A lysine on one helix of TusB, the tRNA 5-methylaminomethyl-2-thiouridine synthase subunit from Desulfovibrio, offers a binder both a positive charge and a long hydrocarbon stem. Nearby lie acidic residues and strands bearing phenylalanine, leucine and alanines. The binder considered here is a nanobody of 114 residues.

Target sequence: MLFLLHTSRTEGLEELRILGGDEDKAVLLVGDAVYLGLPGQVDVFETLGVDAVFAARDAVSVRGVVPAEAVAVLGYDGMAKLILDDHDQVISL

Starting nanobody: QVQLQESGGGLVQAGGSLRLSCAASGSVSNYDVRGWYRQAPGKQREFVAISHLSYTRYAGSVKGRFTISRDNAKNTVYLQMNSLEPEDTAVYYCNVDTRSADYWGQGTQVTVSA

The two are predicted to dock like this:
């Protein structure tokens, strides 16, 4: 299950646990959500049972964000493979 | 700067197996994303498999037949391809997504005969 996050707000993040249940979860951070990938912020995803955190390269670059080391930074083609090629479950929050 | 070299391609009969390797050189990190893609003649390049840390994901058409793995000490990623079908015939490319840029190998041909 893939969750697309668009903002740095944390109010909606408990829905990740509810919607994902016990399934493997990944998060793709786009736009302002890339701030959630910073050291000290990213730990929230572990508590929500997220197995992988990805961030959009253009979003981190233009904002000057340096994500935590374990956050994978993806270019255009890499994001497409998460969103389009598996189509398993993609949820925008 | 990263350079990628695929190997292990070849001709195999349907039902057979191949193991592809992709050695990375240059500035790569264990946190960089590794992937396999393929392109058949007349078709667009399509996703096969991705590996990030312990997280792996496969295209539906290869799930259960293909396995991505890696050896971080050798900066090498593998694709074990079992139960091969003629539809798996393609040039296979490895890919590394780093924080600054995406890198691609030159490809290795896999041909599966009926």
């Amino acid at each position: 299950m893939l969750f697309l996050l668009h903002t740095s707000r944390t109010e909606g993040l408990e829905e990740l646990r509810i919607l994902g249940g016990d399934e493997d979860k990944a998060v793709l951070l786009v736009g302002d959500a890339v701030y959630l990938g910073l050291p000290g912020q990213v730990d929230v995803f572990e508590t929500l049972g997220v197995d992988a955190v990805f961030a959009a390269r253009d979003a981190v670059s233009v904002r000057g964000v340096v994500p935590a080391e374990a956050v994978a930074v993806l270019g255009y083609d890499g994001m497409a493979k998460l969103i389009l090629d598996d189509h398993d479950q993609v949820i925008s929050l | 700067q990263v350079q990628l070299q695929e190997s292990g391609g070849g001709l195999v009969q349907a039902g057979g197996s191949l193991r592809l390797s992709c050695a990375a050189s240059g500035s790569v990190s264990n946190y960089d994303v590794r992937g396999w893609y393929r392109q058949a003649p007349g078709k667009q390049r399509e996703f096969v498999a991705i590996s990030h840390l312990s997280y792996t994901r496969y295209a539906g058409s290869v799930k259960g037949r293909f396995t991505i793995s890696r050896d971080n000490a050798k900066n090498t990623v593998y694709l074990q391809m079992n139960s091969l079908e003629p539809e798996d015939t393609a040039v296979y490319y490895c890919n590394v997504d780093t924080r600054s840029a995406d890198y691609w190998g030159q490809g290795t041909q896999v041909t599966v005969s009926a």

All structures and effects on binding are computed estimates, untested by experiment. Numbering runs sequentially along each chain, not by an antibody scheme.

In the starting model, that lysine, target K81, forms hydrogen bonds with the nanobody's Y37 and N95 and a salt bridge with its D97. From CDR2, H52 and Y55 lie against target F54, while CDR3 reaches target R57 and L74. The nanobody has an R57 of its own, paired with target D86. Each step makes substitutions in the running best, initially this design, and is compared with it.

If Y31F+H52Y+A101G is introduced, the predicted verdict for binding is impairment. Binder F31 still rests against target E69 and A70, and Y52 keeps the histidine's contacts, including a hydrogen bond to the A70 backbone. G101, like the alanine, only grazes target R57. The contacts do not explain the loss, and the starting design stays.

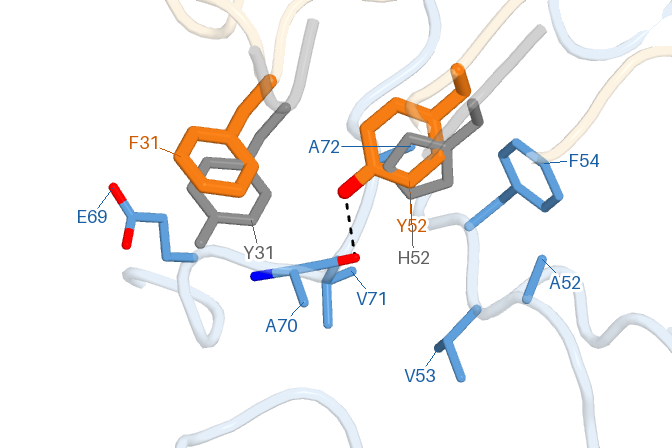
H52Y and Y31F near target F54, E69, A70 and A72, with old side chains gray, new ones orange and target residues blue. Each close-up shows one of several predicted models, with close polar atoms joined by dashes; the text goes by what most predictions agree on, which may be fewer bonds.

For Y55L+D97H+A101L, the computed effect on binding is unfavorable. The smaller L55 no longer reaches target A26. H97 keeps contact with target L74 but loses the salt bridge to K81, and binder I50 and N95 also let go of that lysine. A new backbone hydrogen bond from L101 to target R57 apparently does not compensate.

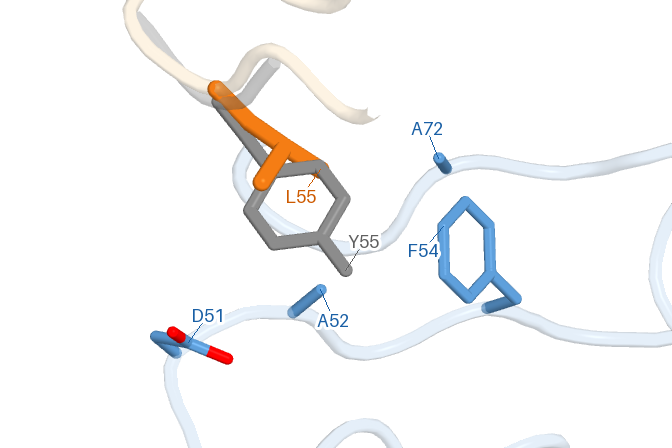
Y55L near target A52 and F54, with the old binder laid onto the new pose.

Predicted binding after Y55N+D97V+R99F is far worse than that of the running best. The variant cannot be placed reliably on the target. It gives up the ring at 55, the acid facing target K81, and an arginine that donated hydrogen bonds to the target backbone around P67 to V71. Any of these losses could matter.

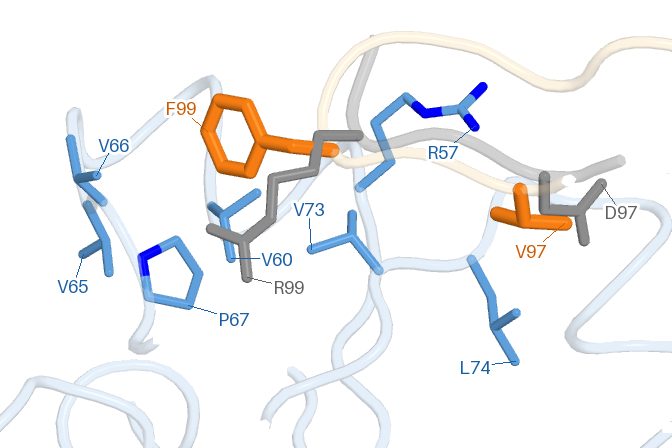
R99F and D97V near target R57, P67, V73 and L74.

With L53V+D102N, the predicted verdict is improvement. Binder V53 loses the leucine's faint contact with target A70, and N102 gives up a salt bridge to target R57, merely brushing K81. Elsewhere, binder Y37 gains a hydrogen bond to target D86, F47 leans against D86, and Y55 reaches D51. The benefit may come from this resettling, and both substitutions are carried forward.

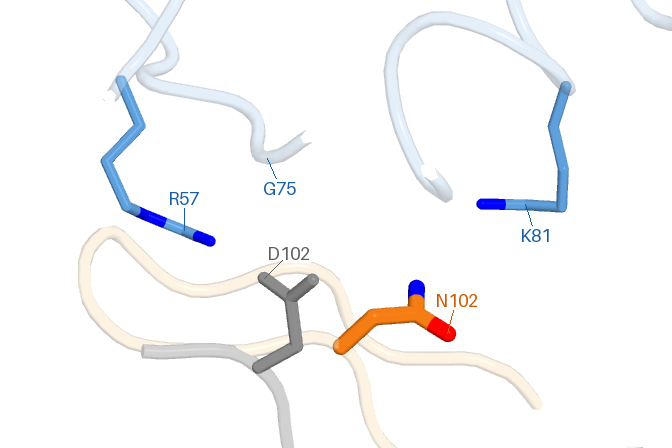
D102N near target R57, G75 and K81.

The modeled effect of Y55T+A101E on binding is strongly unfavorable. Binder Y55 spanned target A26, D51, A52 and F54 and formed a hydrogen bond with H87, whereas threonine hardly reaches D51 and A52. E101 makes no salt bridge with the nearby target R57, and the pose shifts. Losing the broad ring is a plausible cause, though it is not isolated.

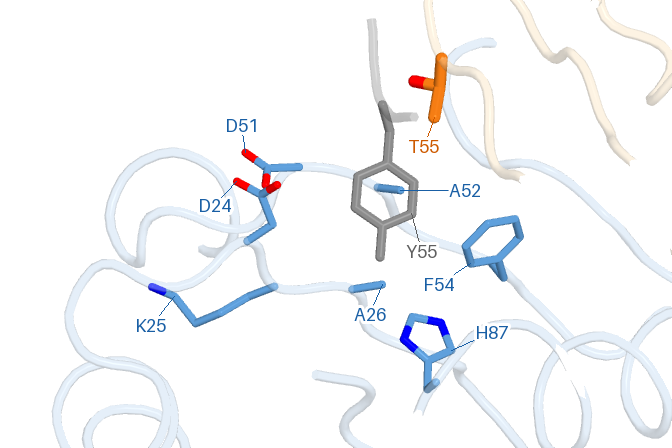
Y55T near target A26, D51, A52, F54 and H87.

After S54T, binding is predicted to be worse than that of the running best. Neither side chain keeps steady contact with the target, yet the hydrogen bonds from binder Y37 to target D86 and from Y55 to H87 disappear. The added methyl group may act indirectly, by altering how CDR2 sits.

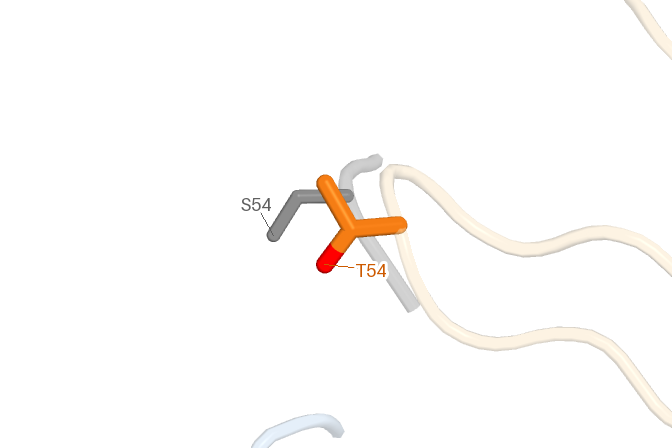
S54T, with no target residue close enough to be drawn.

If V33L+S54T+A101I is introduced, binding is expected to improve. The longer L33 touches target L74 as well as F54, a good chemical match for this hydrophobic patch. T54 and I101 contribute little direct contact. Binder Y37 gains a hydrogen bond to target K81, although N95 and D97 lose their polar links to it. Since S54T alone was unfavorable, the gain probably involves L33, I101 or both. All three are carried forward.

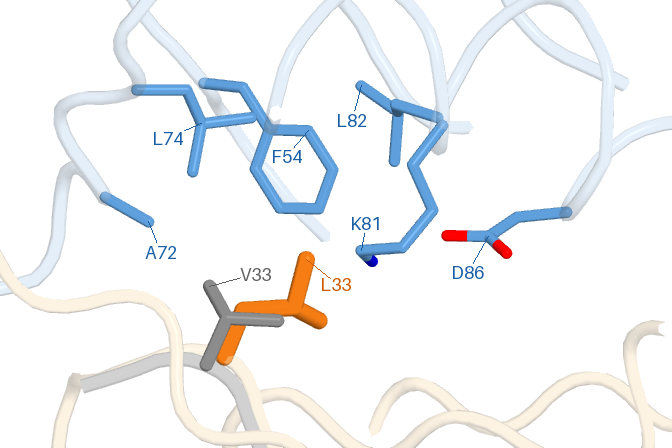
V33L near target F54, A72 and L74.

The predicted effect of H52L+Y55G+S100R is strongly unfavorable. No dependable pose emerges. Leucine cannot reproduce the hydrogen bond from binder H52 to the target A70 backbone, glycine removes the whole Y55 side chain, and R100 brings a positive charge near target R57. Their separate costs are unknown.

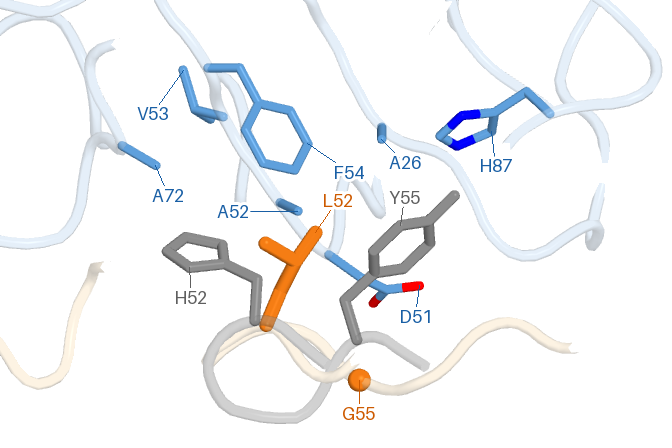
Y55G and H52L near target A26, A52, F54 and H87, with the variant laid onto the earlier pose.

Binding after L33I+H52V+I101K is computed to be far worse than that of the running best. The model settles on no clear arrangement. Binder positions 33 and 52 both bordered target F54, and side chains that branch near the backbone may fit there poorly. Valine also lacks the histidine's hydrogen bonding, while K101 adds charge to CDR3.

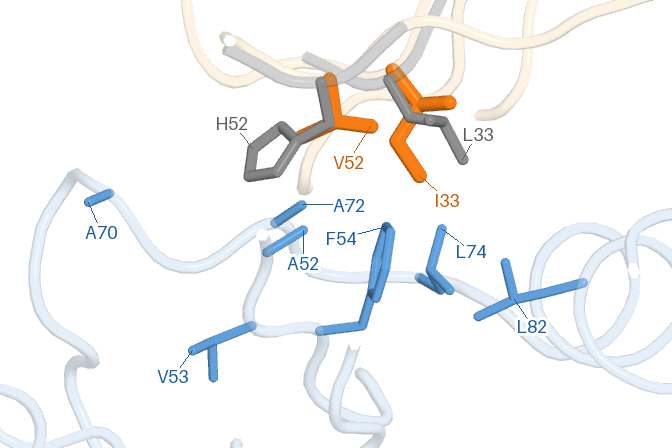
H52V and L33I near target A52, F54, A70 and L74.

With I50K, the predicted verdict is severe impairment. Binder I50 lay against target D86, so a lysine might seem able to form a salt bridge, but the complex becomes too uncertain to interpret. Target K81 and L82 are also close, and the position may be too enclosed for a long, positively charged side chain.

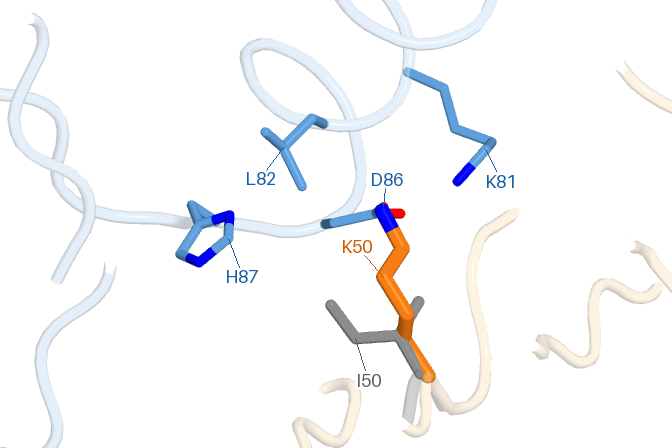
I50K near target K81, L82 and D86, with the variant laid onto the earlier pose.

For D97E, the computed effect on binding is favorable. Glutamate keeps the charge and the contact with target L74, and its extra methylene appears to bring the backbone of target G75 within hydrogen-bonding reach. CDR3 readjusts: binder N95 meets target K81 and S100 rests against target R57, while T98 and R99 lose backbone hydrogen bonds to that arginine. E97 joins the running best.

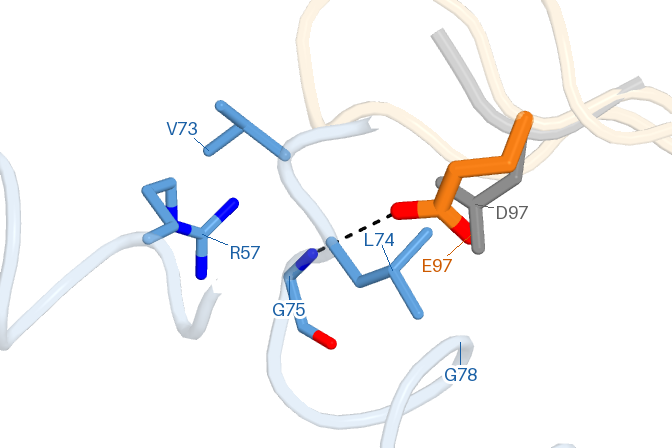
D97E near target R57, L74, G75 and G78.

Predicted binding after L33V+I101A, which restores two starting residues, is far worse than that of the running best. Binder V33 only skims target F54, and Y37 loses its hydrogen bond to K81. E97 gains salt bridges to target R57 and K81, but these do not rescue the variant. The larger hydrophobic residues seem to matter, with L33 the likelier contributor because I101 had no steady target contact.

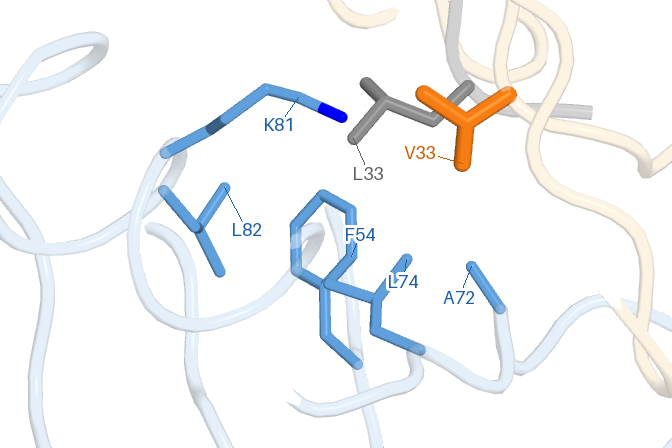
L33V near target F54, A72 and L74.

If Y31W+Y55R is introduced, the expected verdict is severe impairment. The binder finds no convincing position. Tryptophan enlarges the ring beside target E69 and A70. Arginine could in principle pair with target D24 or D51, but it may be a poor replacement for the flat tyrosine covering A26 and A52.

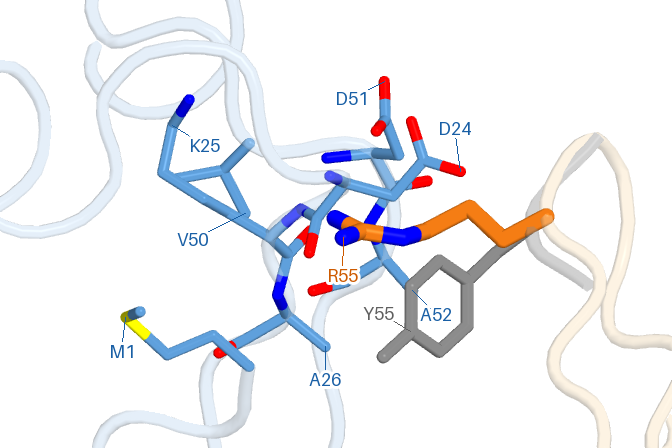
Y55R near target D24, A26, D51 and A52, with the variant laid onto the earlier pose.

The modeled effect of I50V+R57I+S100R is strongly unfavorable. The placement of this variant is also unresolved. Binder R57 formed a salt bridge with target D88 and a hydrogen bond to the D86 backbone, neither of which isoleucine can supply. V50 shortens a side chain touching target D86, and R100 may crowd the spot where serine fitted against target R57, V73 and L74.

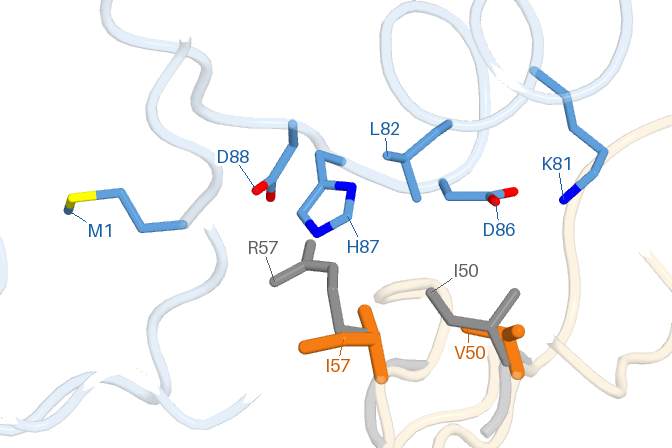
R57I and I50V near target D86, H87 and D88, with the variant laid onto the earlier pose.

After Y31G+N95Y, binding is predicted to be far worse than that of the running best. No trustworthy complex results. Glycine removes the ring that covered target E69 and A70, while tyrosine demands much more room than binder N95 did beside target K81. Either change could unseat the nanobody.

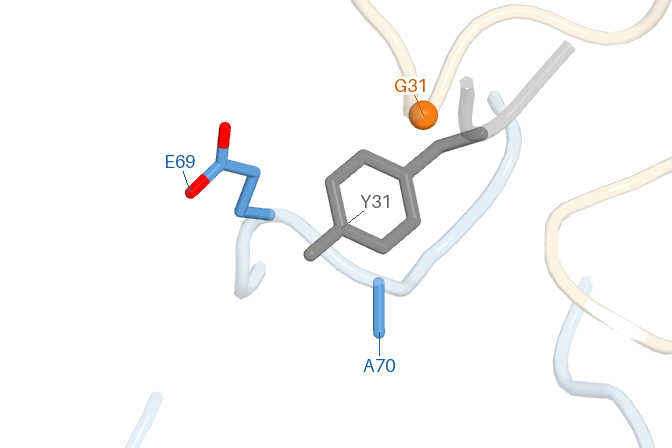
Y31G near target E69 and A70.

With L33N+I50R, the computed verdict is severe impairment. The pose is again in doubt. N33 puts a polar amide where leucine met target F54, and R50 repeats the positive charge that fared badly as lysine. The result is consistent with a preference for hydrophobic residues at both positions, without separating them.

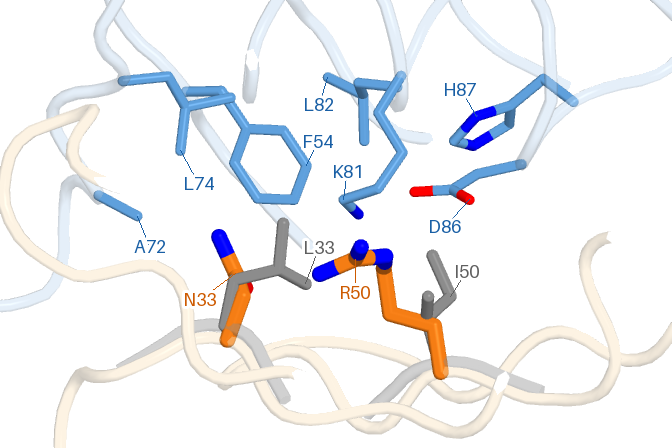
L33N and I50R near target F54, L74, K81 and D86, with the variant laid onto the earlier pose.

For E97M, the predicted effect on binding is strongly unfavorable. Methionine is similar in length and might suit target L74, yet the model loses a well-defined pose. This suggests that the carboxylate matters, through its hydrogen bond to the target G75 backbone and perhaps its charge near target R57 and K81.

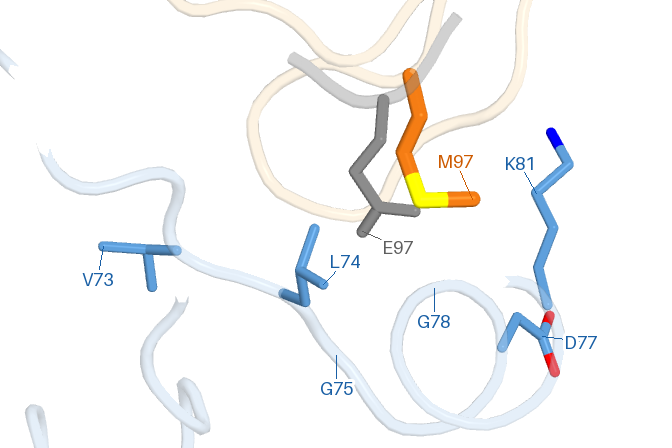
E97M near target L74, G75 and K81.

Binding after T54V is expected to be on par with that of the running best. Replacing the hydroxyl with a methyl group turns a glancing contact with target D51 into a firmer one, with no clear benefit. The hydroxyl seems dispensable here, and T54 is retained.

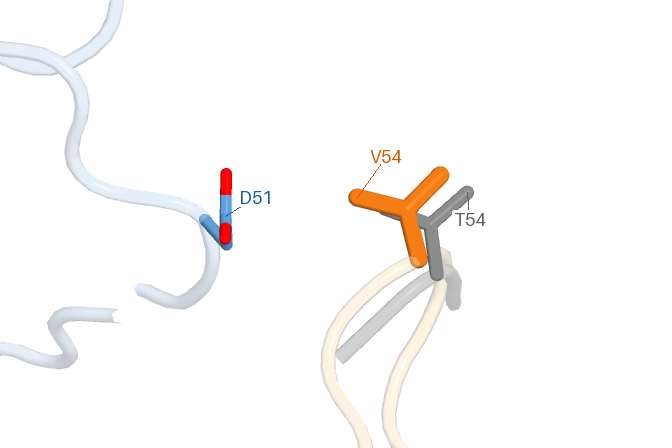
T54V beside target D51.

The best design overall carries V33L+L53V+S54T+D97E+A101I+D102N. Its predicted binding is far better than that of the starting nanobody, and its interface is modeled with confidence.

Final nanobody: QVQLQESGGGLVQAGGSLRLSCAASGSVSNYDLRGWYRQAPGKQREFVAISHVTYTRYAGSVKGRFTISRDNAKNTVYLQMNSLEPEDTAVYYCNVETRSINYWGQGTQVTVSA

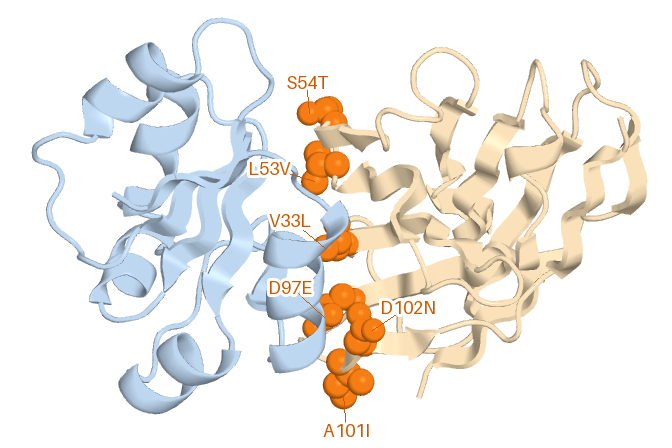
The final complex, with the target pale blue, the binder pale orange and side chains that differ from the start as orange spheres.

The predictions favor a binder that covers the target's strands with rings and hydrophobic side chains: leucine at 33 and histidine at 52 against target F54, tyrosine at 55 across A26 and A52, and tyrosine at 31 beside E69 and A70. Around target K81 and D86, they favor the nanobody's Y37 for hydrogen bonding, supported by F47, I50, N95 and W104, with binder R57 reaching target D88. In CDR3, they favor glutamate at 97 for the target G75 backbone and a small serine at 100 beside target V73.

The clearest changes to avoid, each predicted to be costly on its own, are lysine at 50 and methionine in place of the acid at 97. Replacing H52 or Y55, or shrinking L33, also looks risky, although that evidence comes from combined substitutions. On this target, the models appear to reward close fit and well-placed hydrogen bonds more than additional salt bridges.